The target was a RiboL-PSP-HEPN domain-containing protein from an unclassified Boseongicola.

Target sequence, possibly a single domain of the protein: MSKLAMLELCGWIEVSMDDCILRASIRVLKDEGNRRRLEEKVLRNYGFEYERHFKSMMIQVFGLWGFGKIFRSVDATIAARFSSELGRLKTKRNTLAHTYTPGVTEEYDAPSAALGSFAIVKSGLQAYDSAIRKHF

Starting minibinder sequence: MSIVEKAEELLKSVEGELPPEMVESFEKDLEDVKKSRSRKIKMRGAFVIFYLILSYIKEKKNQ

Predicted structure:
């Protein structure tokens, strides 16, 4: 079970992060050229890590002080669980990418754990989207 | 039939085999996914939920 489900979950996270940032960029970046450049950089930067991808994109769009306002508006528990779960999922995805190793037993999430992962990430994305819309 | 409709039908057909809190969680996840205006996000989210439901039922039957 669920190499396919894990890969689809990771893909969903990536497109959801991109969508959140791209929708906000229309409201914040007035210069069409800058919006297009961000779109090219965002869409080519594969991944869903908090620090490396999501936070970085928010800082690029809203600036460091803008990010600070957004982050302070997100419930600390939701933000911490979100960041931690993205790291855990990154590790699991990397393990799945090395499935070419014969004889190595891979540990897949139980269905209830995968459901929890979806819920944690969904909650975090909703919280960040709401905070972005509140300030921008 | 869309993947969203397929996920809803699957959940309905197996809800008696799932803990009530899990049914409620899947229902909420499906409703939240349906609210997305992005077709990509909606379809991918619904597929994840559909596959999670199938995976749980499969694991339960193997007990």
């Amino acid at each position: 079970m669920s190499k396919l489900a894990m890969l689809e979950l990771c893909g969903w996270i990536e497109v959801s992060m991109d969508d959140c940032i791209l929708r906000a960029s229309i409201r914040v970046l007035k210069d069409e050229g800058n919006r297009r450049r961000l779109e090219e950089k965002v869409l080519r930067n594969y991944g869903f890590e908090y620090e490396r991808h999501f936070k970085s994109m928010m800082i690029q769009v809203f600036g460091l002080w803008g990010f600070g306002k957004i982050f302070r508006s997100v419930d600390a528990t939701i933000a911490a669980r979100f960041s931690s779960e993205l790291g855990r999922l990154k590790t699991k995805r990397n393990t799945l990418a090395h499935t070419y190793t014969p004889g190595v037993t891979e540990e897949y999430d139980a269905p209830s754990a995968a459901l929890g992962s979806f819920a944690i990430v969904k909650s975090g994305l909703q919280a960040y989207d709401s905070a972005i819309r509140k300030h921008f | 039939m869309s993947i969203v409709e397929k996920a809803e039908e699957l959940l309905k057909s197996v809800e008696g085999e799932l803990p009530p809190e899990m049914v409620e969680s899947f229902e909420k996840d499906l409703e939240d996914v349906k609210k997305s205006r992005s077709r990509k996000i909606k379809m991918r989210g619904a597929f994840v939920i559909f596959y999670l439901i199938l995976s749980y039922i499969k694991e339960k039957k193997n007990q």

All structures and outcomes described here came from computational prediction, and none was measured in an experiment.

Step 1 made the substitution K40R in the binder's third helix, and predicted binding stayed about level with the starting design, which served as the first reference. Neither version could be placed on the target with confidence, so there were no reliable contacts to compare. Arginine preserved the long, positively charged character of lysine, and the reference stayed as it was.

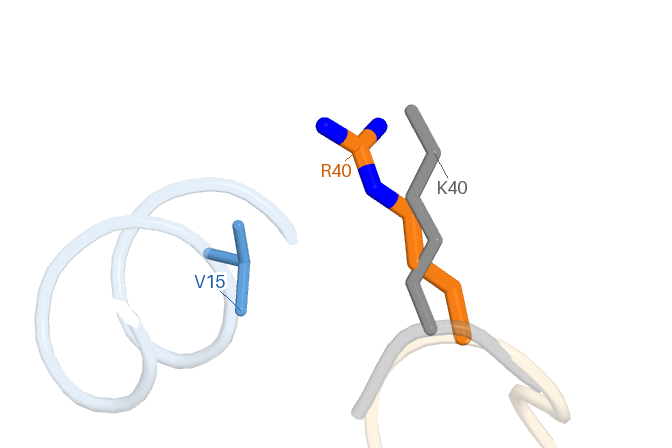
Binder substitution K40R with target V15, showing the old side chain in gray, the new one in orange and target residues in blue, as in all the close-ups. Only one of the repeated predictions is pictured each time, with dashes for its possible hydrogen bonds; the discussion ignores those that don't recur across predictions.

Step 2, D32G/L52Q/S55H, underperformed the reference in silico. It removed an acidic side chain from helix 2, while in helix 3 it made a hydrophobic position polar and enlarged a small one. Glycine tends to destabilize helices, but with the binding mode uncertain both before and after, contacts could not explain the decline. The substitutions were dropped.

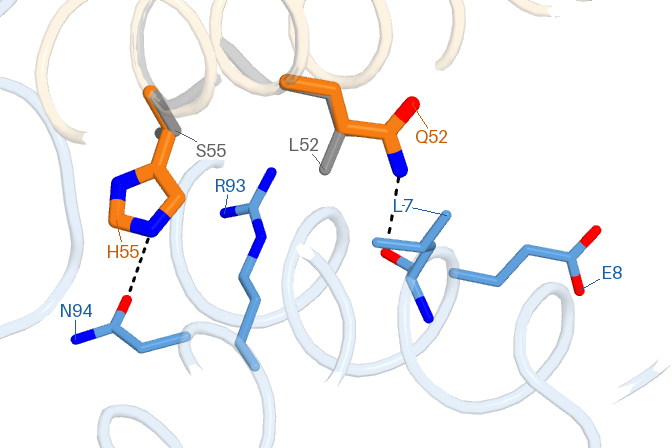
Binder substitutions L52Q and S55H with target L7, E8, R93 and N94.

In step 3, I41V/R44A/S55A, all in helix 3, gave a better predicted binder and became the reference. Where the earlier placement had been unreliable, there was now a defined interface. Binder V41 lay against target V15, S16 and D19, binder A44 against target W12, and binder A55 against target M1 and P111. Each new side chain was smaller than the old one and nonpolar, which may have let the helix settle close to the target. Because they arrived together, none could be credited individually.

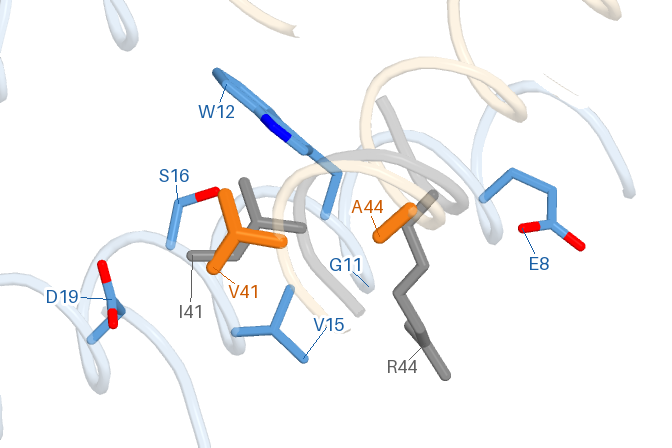
Binder substitutions I41V and R44A with target E8, G11, W12, V15, S16 and D19.

Step 4 introduced K40Y/L52F/A55V, and the variant was predicted to bind much more weakly. In the reference, binder K40 had rested against target V15, binder L52 against target A114 and L115, and binder A55 against target M1 and P111. After the change, the model no longer settled on a binding mode. Aromatic rings and a branched valine may have crowded this face of helix 3, although the responsible substitution could not be identified. None was kept.

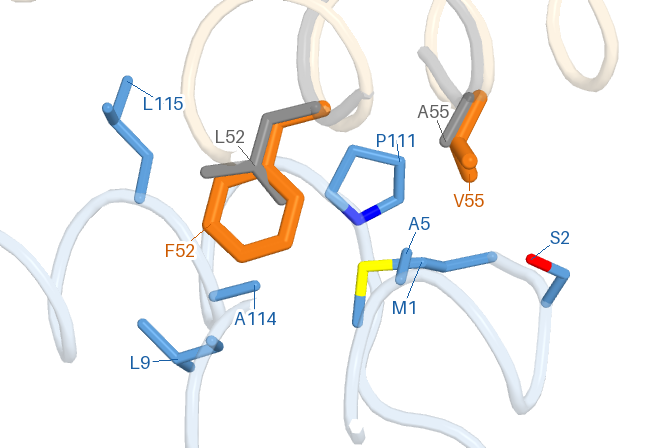
Binder substitutions L52F and A55V with target M1, S2, A5, L9, P111, A114 and L115.

Step 5, K40E/V48I/Y56K, produced a far poorer predicted binder and was discarded. Binder V48 had been nestled among target E8, L9, W12 and F118, while binder K40 had met target V15 and binder Y56 had only grazed target P111. The variant had no dependable position on the target. Extra bulk at the enclosed position 48 was a plausible cause, but this step could not separate it from the charge reversal at 40 or the loss of the ring at 56.

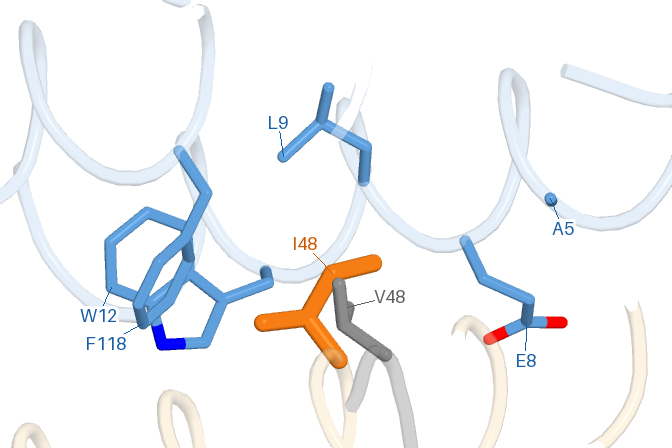
Binder substitution V48I with target A5, E8, L9, W12 and F118.

Step 6 changed helix 2 with F26W/D29S/V33Y, which underperformed by a wide margin in silico. Binder F26 had lain against target L115, and binder V33 had just reached target F118. Binder D29 had contacted F118 too, and had formed a salt bridge with target K122. Confidence in the complex was lost, perhaps because the large tryptophan and tyrosine rings did not fit, though the effect of serine could not be distinguished from theirs. The reference was retained.

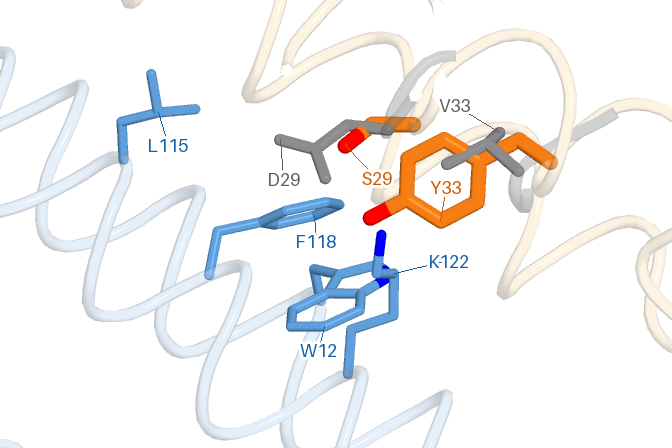
Binder substitutions D29S and V33Y with target W12, L115, F118 and K122.

Step 7 was the single substitution F47R in helix 3, and it was expected to make a stronger binder. The phenylalanine had made only glancing contact with target E8, whereas the arginine lay along that residue and formed a salt bridge with it. A flexible, positively charged side chain appeared to suit this acidic neighbor better than a nonpolar ring. R47 was carried forward in the new reference.

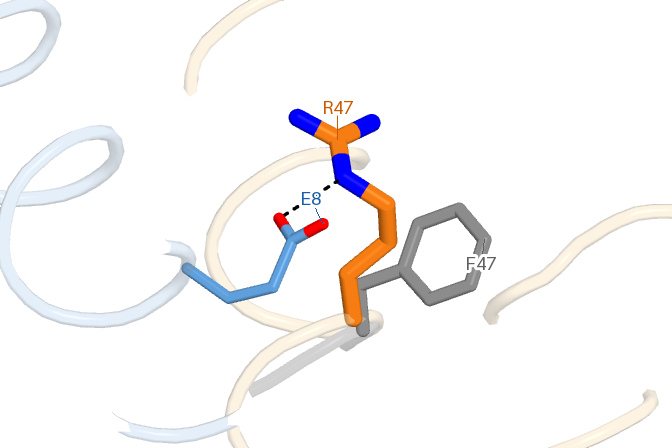
Binder substitution F47R with target E8.

With L52Y in step 8, the design was predicted to bind more weakly, so leucine stayed. Binder L52 had contacted target M1, A114 and L115, and the tyrosine kept these while also reaching target A5. The contacts alone therefore did not explain the result. A rigid ring with a polar hydroxyl may have fitted this nonpolar patch less well, in keeping with the declines of the combinations that had placed glutamine or phenylalanine here.

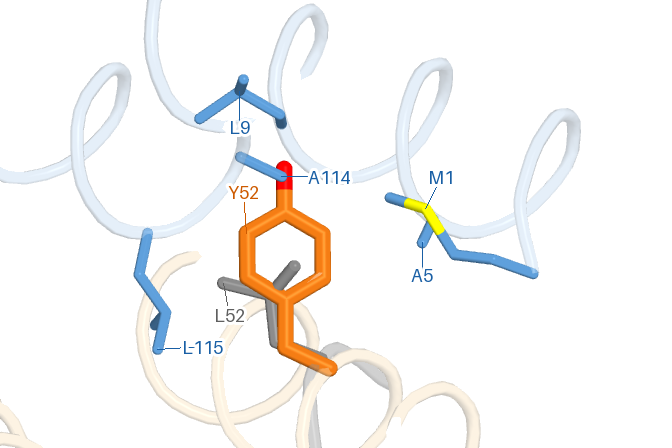
Binder substitution L52Y with target M1, A5, L9, A114 and L115.

Step 9 combined K40M/V41A/E59K and was expected to be a much weaker binder. At one end of helix 3, binder K40 had touched target V15 and binder V41 had covered target V15, S16 and D19. At the other, binder E59 had met target P111. The variant could not be positioned reliably and was set aside. Trimming valine to alanine might have left a gap, but the charge changes at 40 and 59 were also candidates.

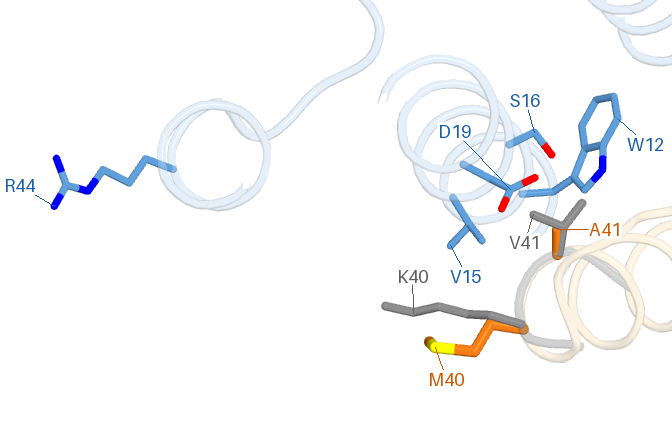
Binder substitutions V41A and K40M with target W12, V15, S16, D19 and R44.

In step 10, V48R greatly underperformed the reference in silico and was not adopted. The valine had sat among target E8, L9, W12 and F118, and with arginine no trustworthy complex emerged. Although E8 offered an opposite charge, the site was mostly hydrophobic and probably too confined for a long, charged side chain.

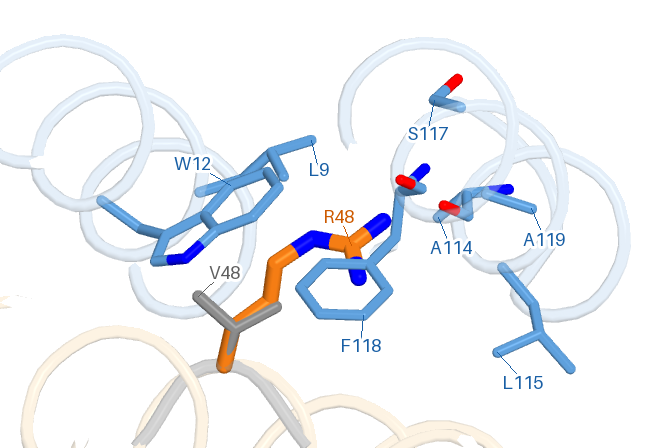
Binder substitution V48R with target L9, W12, A114, L115, S117, F118 and A119.

Step 11, R47H, gave a far poorer predicted binder. Arginine had provided both close contact and a salt bridge with target E8, and the histidine variant's placement was uncertain. Histidine is shorter and mostly uncharged at neutral pH, so it was unlikely to sustain that pairing. Together with the phenylalanine comparison, this suggested that reach and positive charge mattered here, and R47 remained.

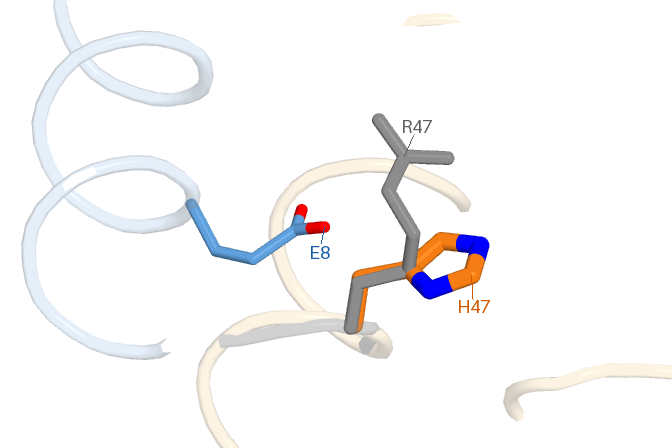
Binder substitution R47H with target E8.

Step 12 tested V48I alone, and the design was predicted to bind far more weakly. The valine's contacts with target E8, L9, W12 and F118 gave way to an unreliable model of the complex. Isoleucine is also hydrophobic and differs by just one methylene group, so the site appeared to have a strict size limit. That reading fitted V48R and suggested that V48I could have been enough to explain step 5, on the earlier reference. Valine was kept.

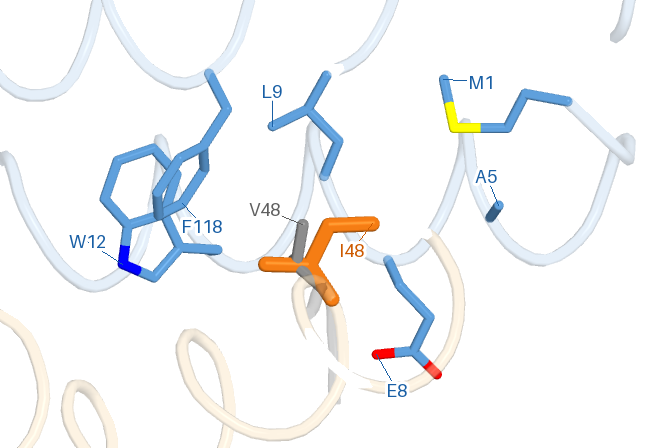
Binder substitution V48I with target M1, A5, E8, L9, W12 and F118.

A44L, in step 13, was expected to yield a weaker binder and was not carried forward. Binder A44 had contacted target W12, and leucine reached both W12 and target V15. However, binder R47, about a helical turn away, lost its close packing against target E8. The larger side chain may have pushed the helix slightly out of place, consistent with the uncertain binding of the designs that had arginine at 44.

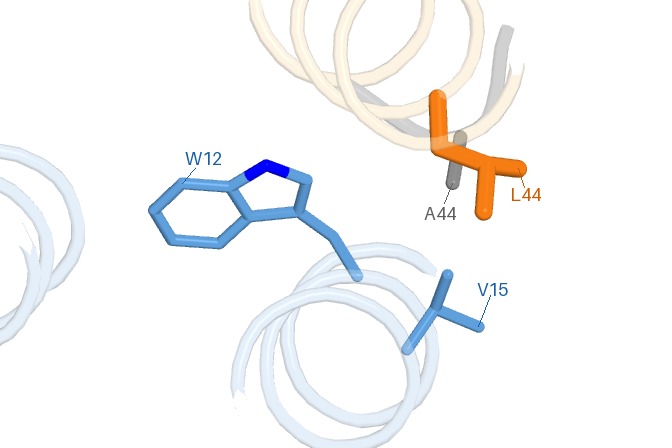
Binder substitution A44L with target W12 and V15.

Step 14 applied E59K by itself and left predicted binding essentially unchanged, so the reference stood. Glutamate and lysine both contacted target P111, which has no charge to favor either. This tolerance pointed to K40M, V41A or their combination as the likelier source of the decline in step 9.

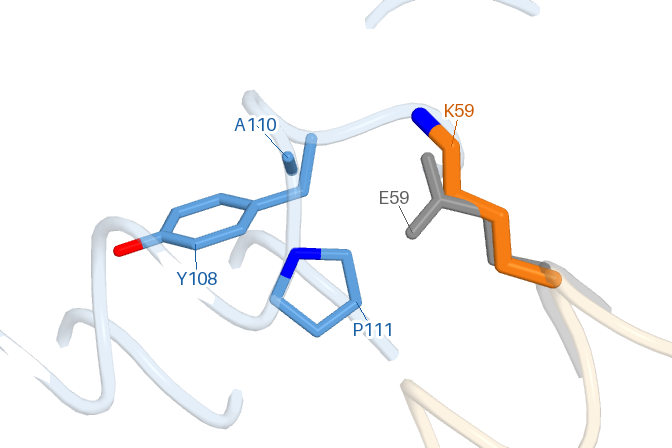
Binder substitution E59K with target Y108, A110 and P111.

Step 15, D29A in helix 2, strongly outperformed the reference in silico and replaced it. Alanine kept the aspartate's contact with target F118 but gave up its salt bridge with target K122. Elsewhere, binder V33 came to rest against F118, binder V48 lost contact with it, and binder D32 also lost its salt bridge with K122. Removing a charge beside the aromatic ring, together with alanine's preference for helices, may have been worth more than those ion pairs. The serine tried in step 6 had also removed the charge, but its effect could have been masked by the accompanying bulky substitutions.

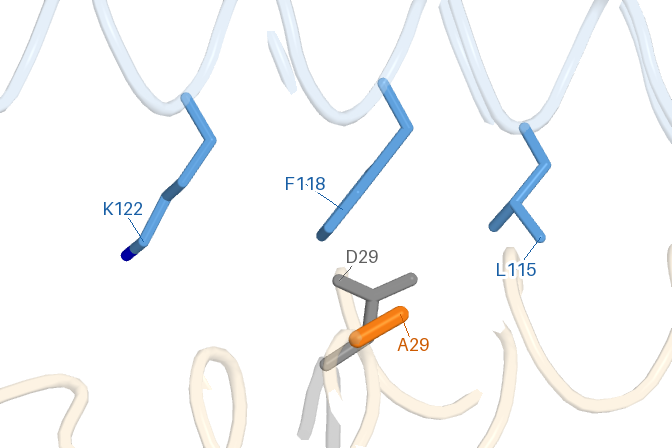
Binder substitution D29A with target L115, F118 and K122.

In step 16, S25L performed about the same as the reference in silico and was not retained. Serine and leucine at this helix 2 position each only brushed target L115. The added hydrophobic surface apparently lay too far toward the edge of the interface to be useful.

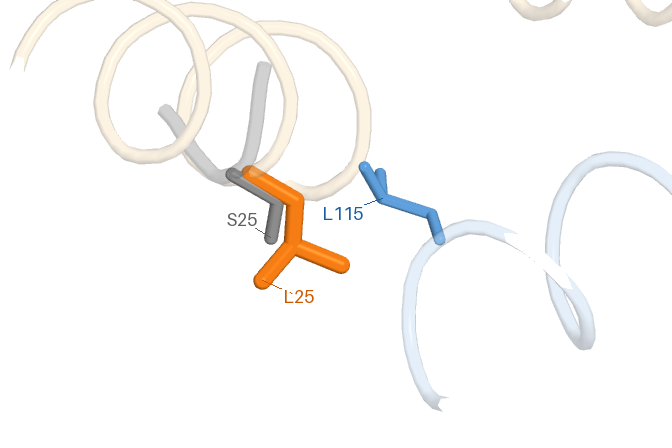
Binder substitution S25L with target L115.

The best design overall was the reference from step 15, carrying D29A/I41V/R44A/F47R/S55A. It was a far better predicted binder than the starting design, and its interface was modelled with confidence.

Final sequence: MSIVEKAEELLKSVEGELPPEMVESFEKALEDVKKSRSRKVKMAGARVIFYLILAYIKEKKNQ

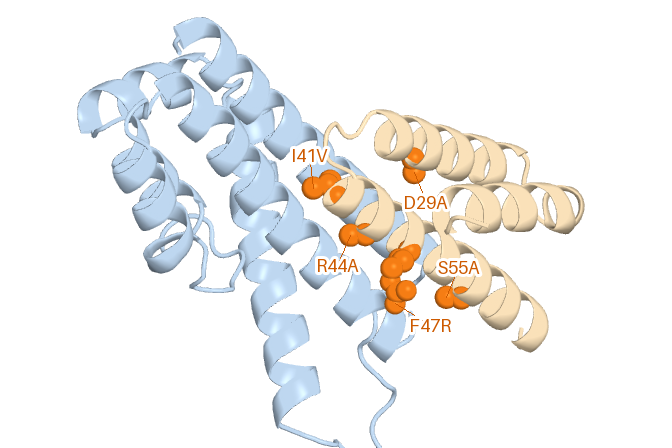
The whole final complex, with the target in pale blue, the binder in pale orange and side chains that differ from the start as orange spheres.

Overall, the predictions favored a close-fitting helix 3 with small or medium nonpolar side chains facing the target. These were binder V48 against target E8, L9 and W12, binder A44 against target W12, and binder L52 against target M1, A114 and L115. Binder V41, by target V15, S16 and D19, and binder A55, by target P111, matched this pattern but were only changed in combinations. At binder position 47, the models preferred a long, positive side chain paired with target E8. On helix 2, they favored a small, uncharged residue at 29 beside target F118, even at the cost of salt bridges with target K122. Binder F26 on target L115, binder V33 and I49 on target F118, and binder Y51 on target L4, A5 and E8 extended the interface, while binder positions 25 and 59 tolerated the changes tried. The choices to avoid, by these predictions, were side chains larger than valine at 48, extra bulk at 44 or 52, phenylalanine or histidine at 47, and aspartate at 29.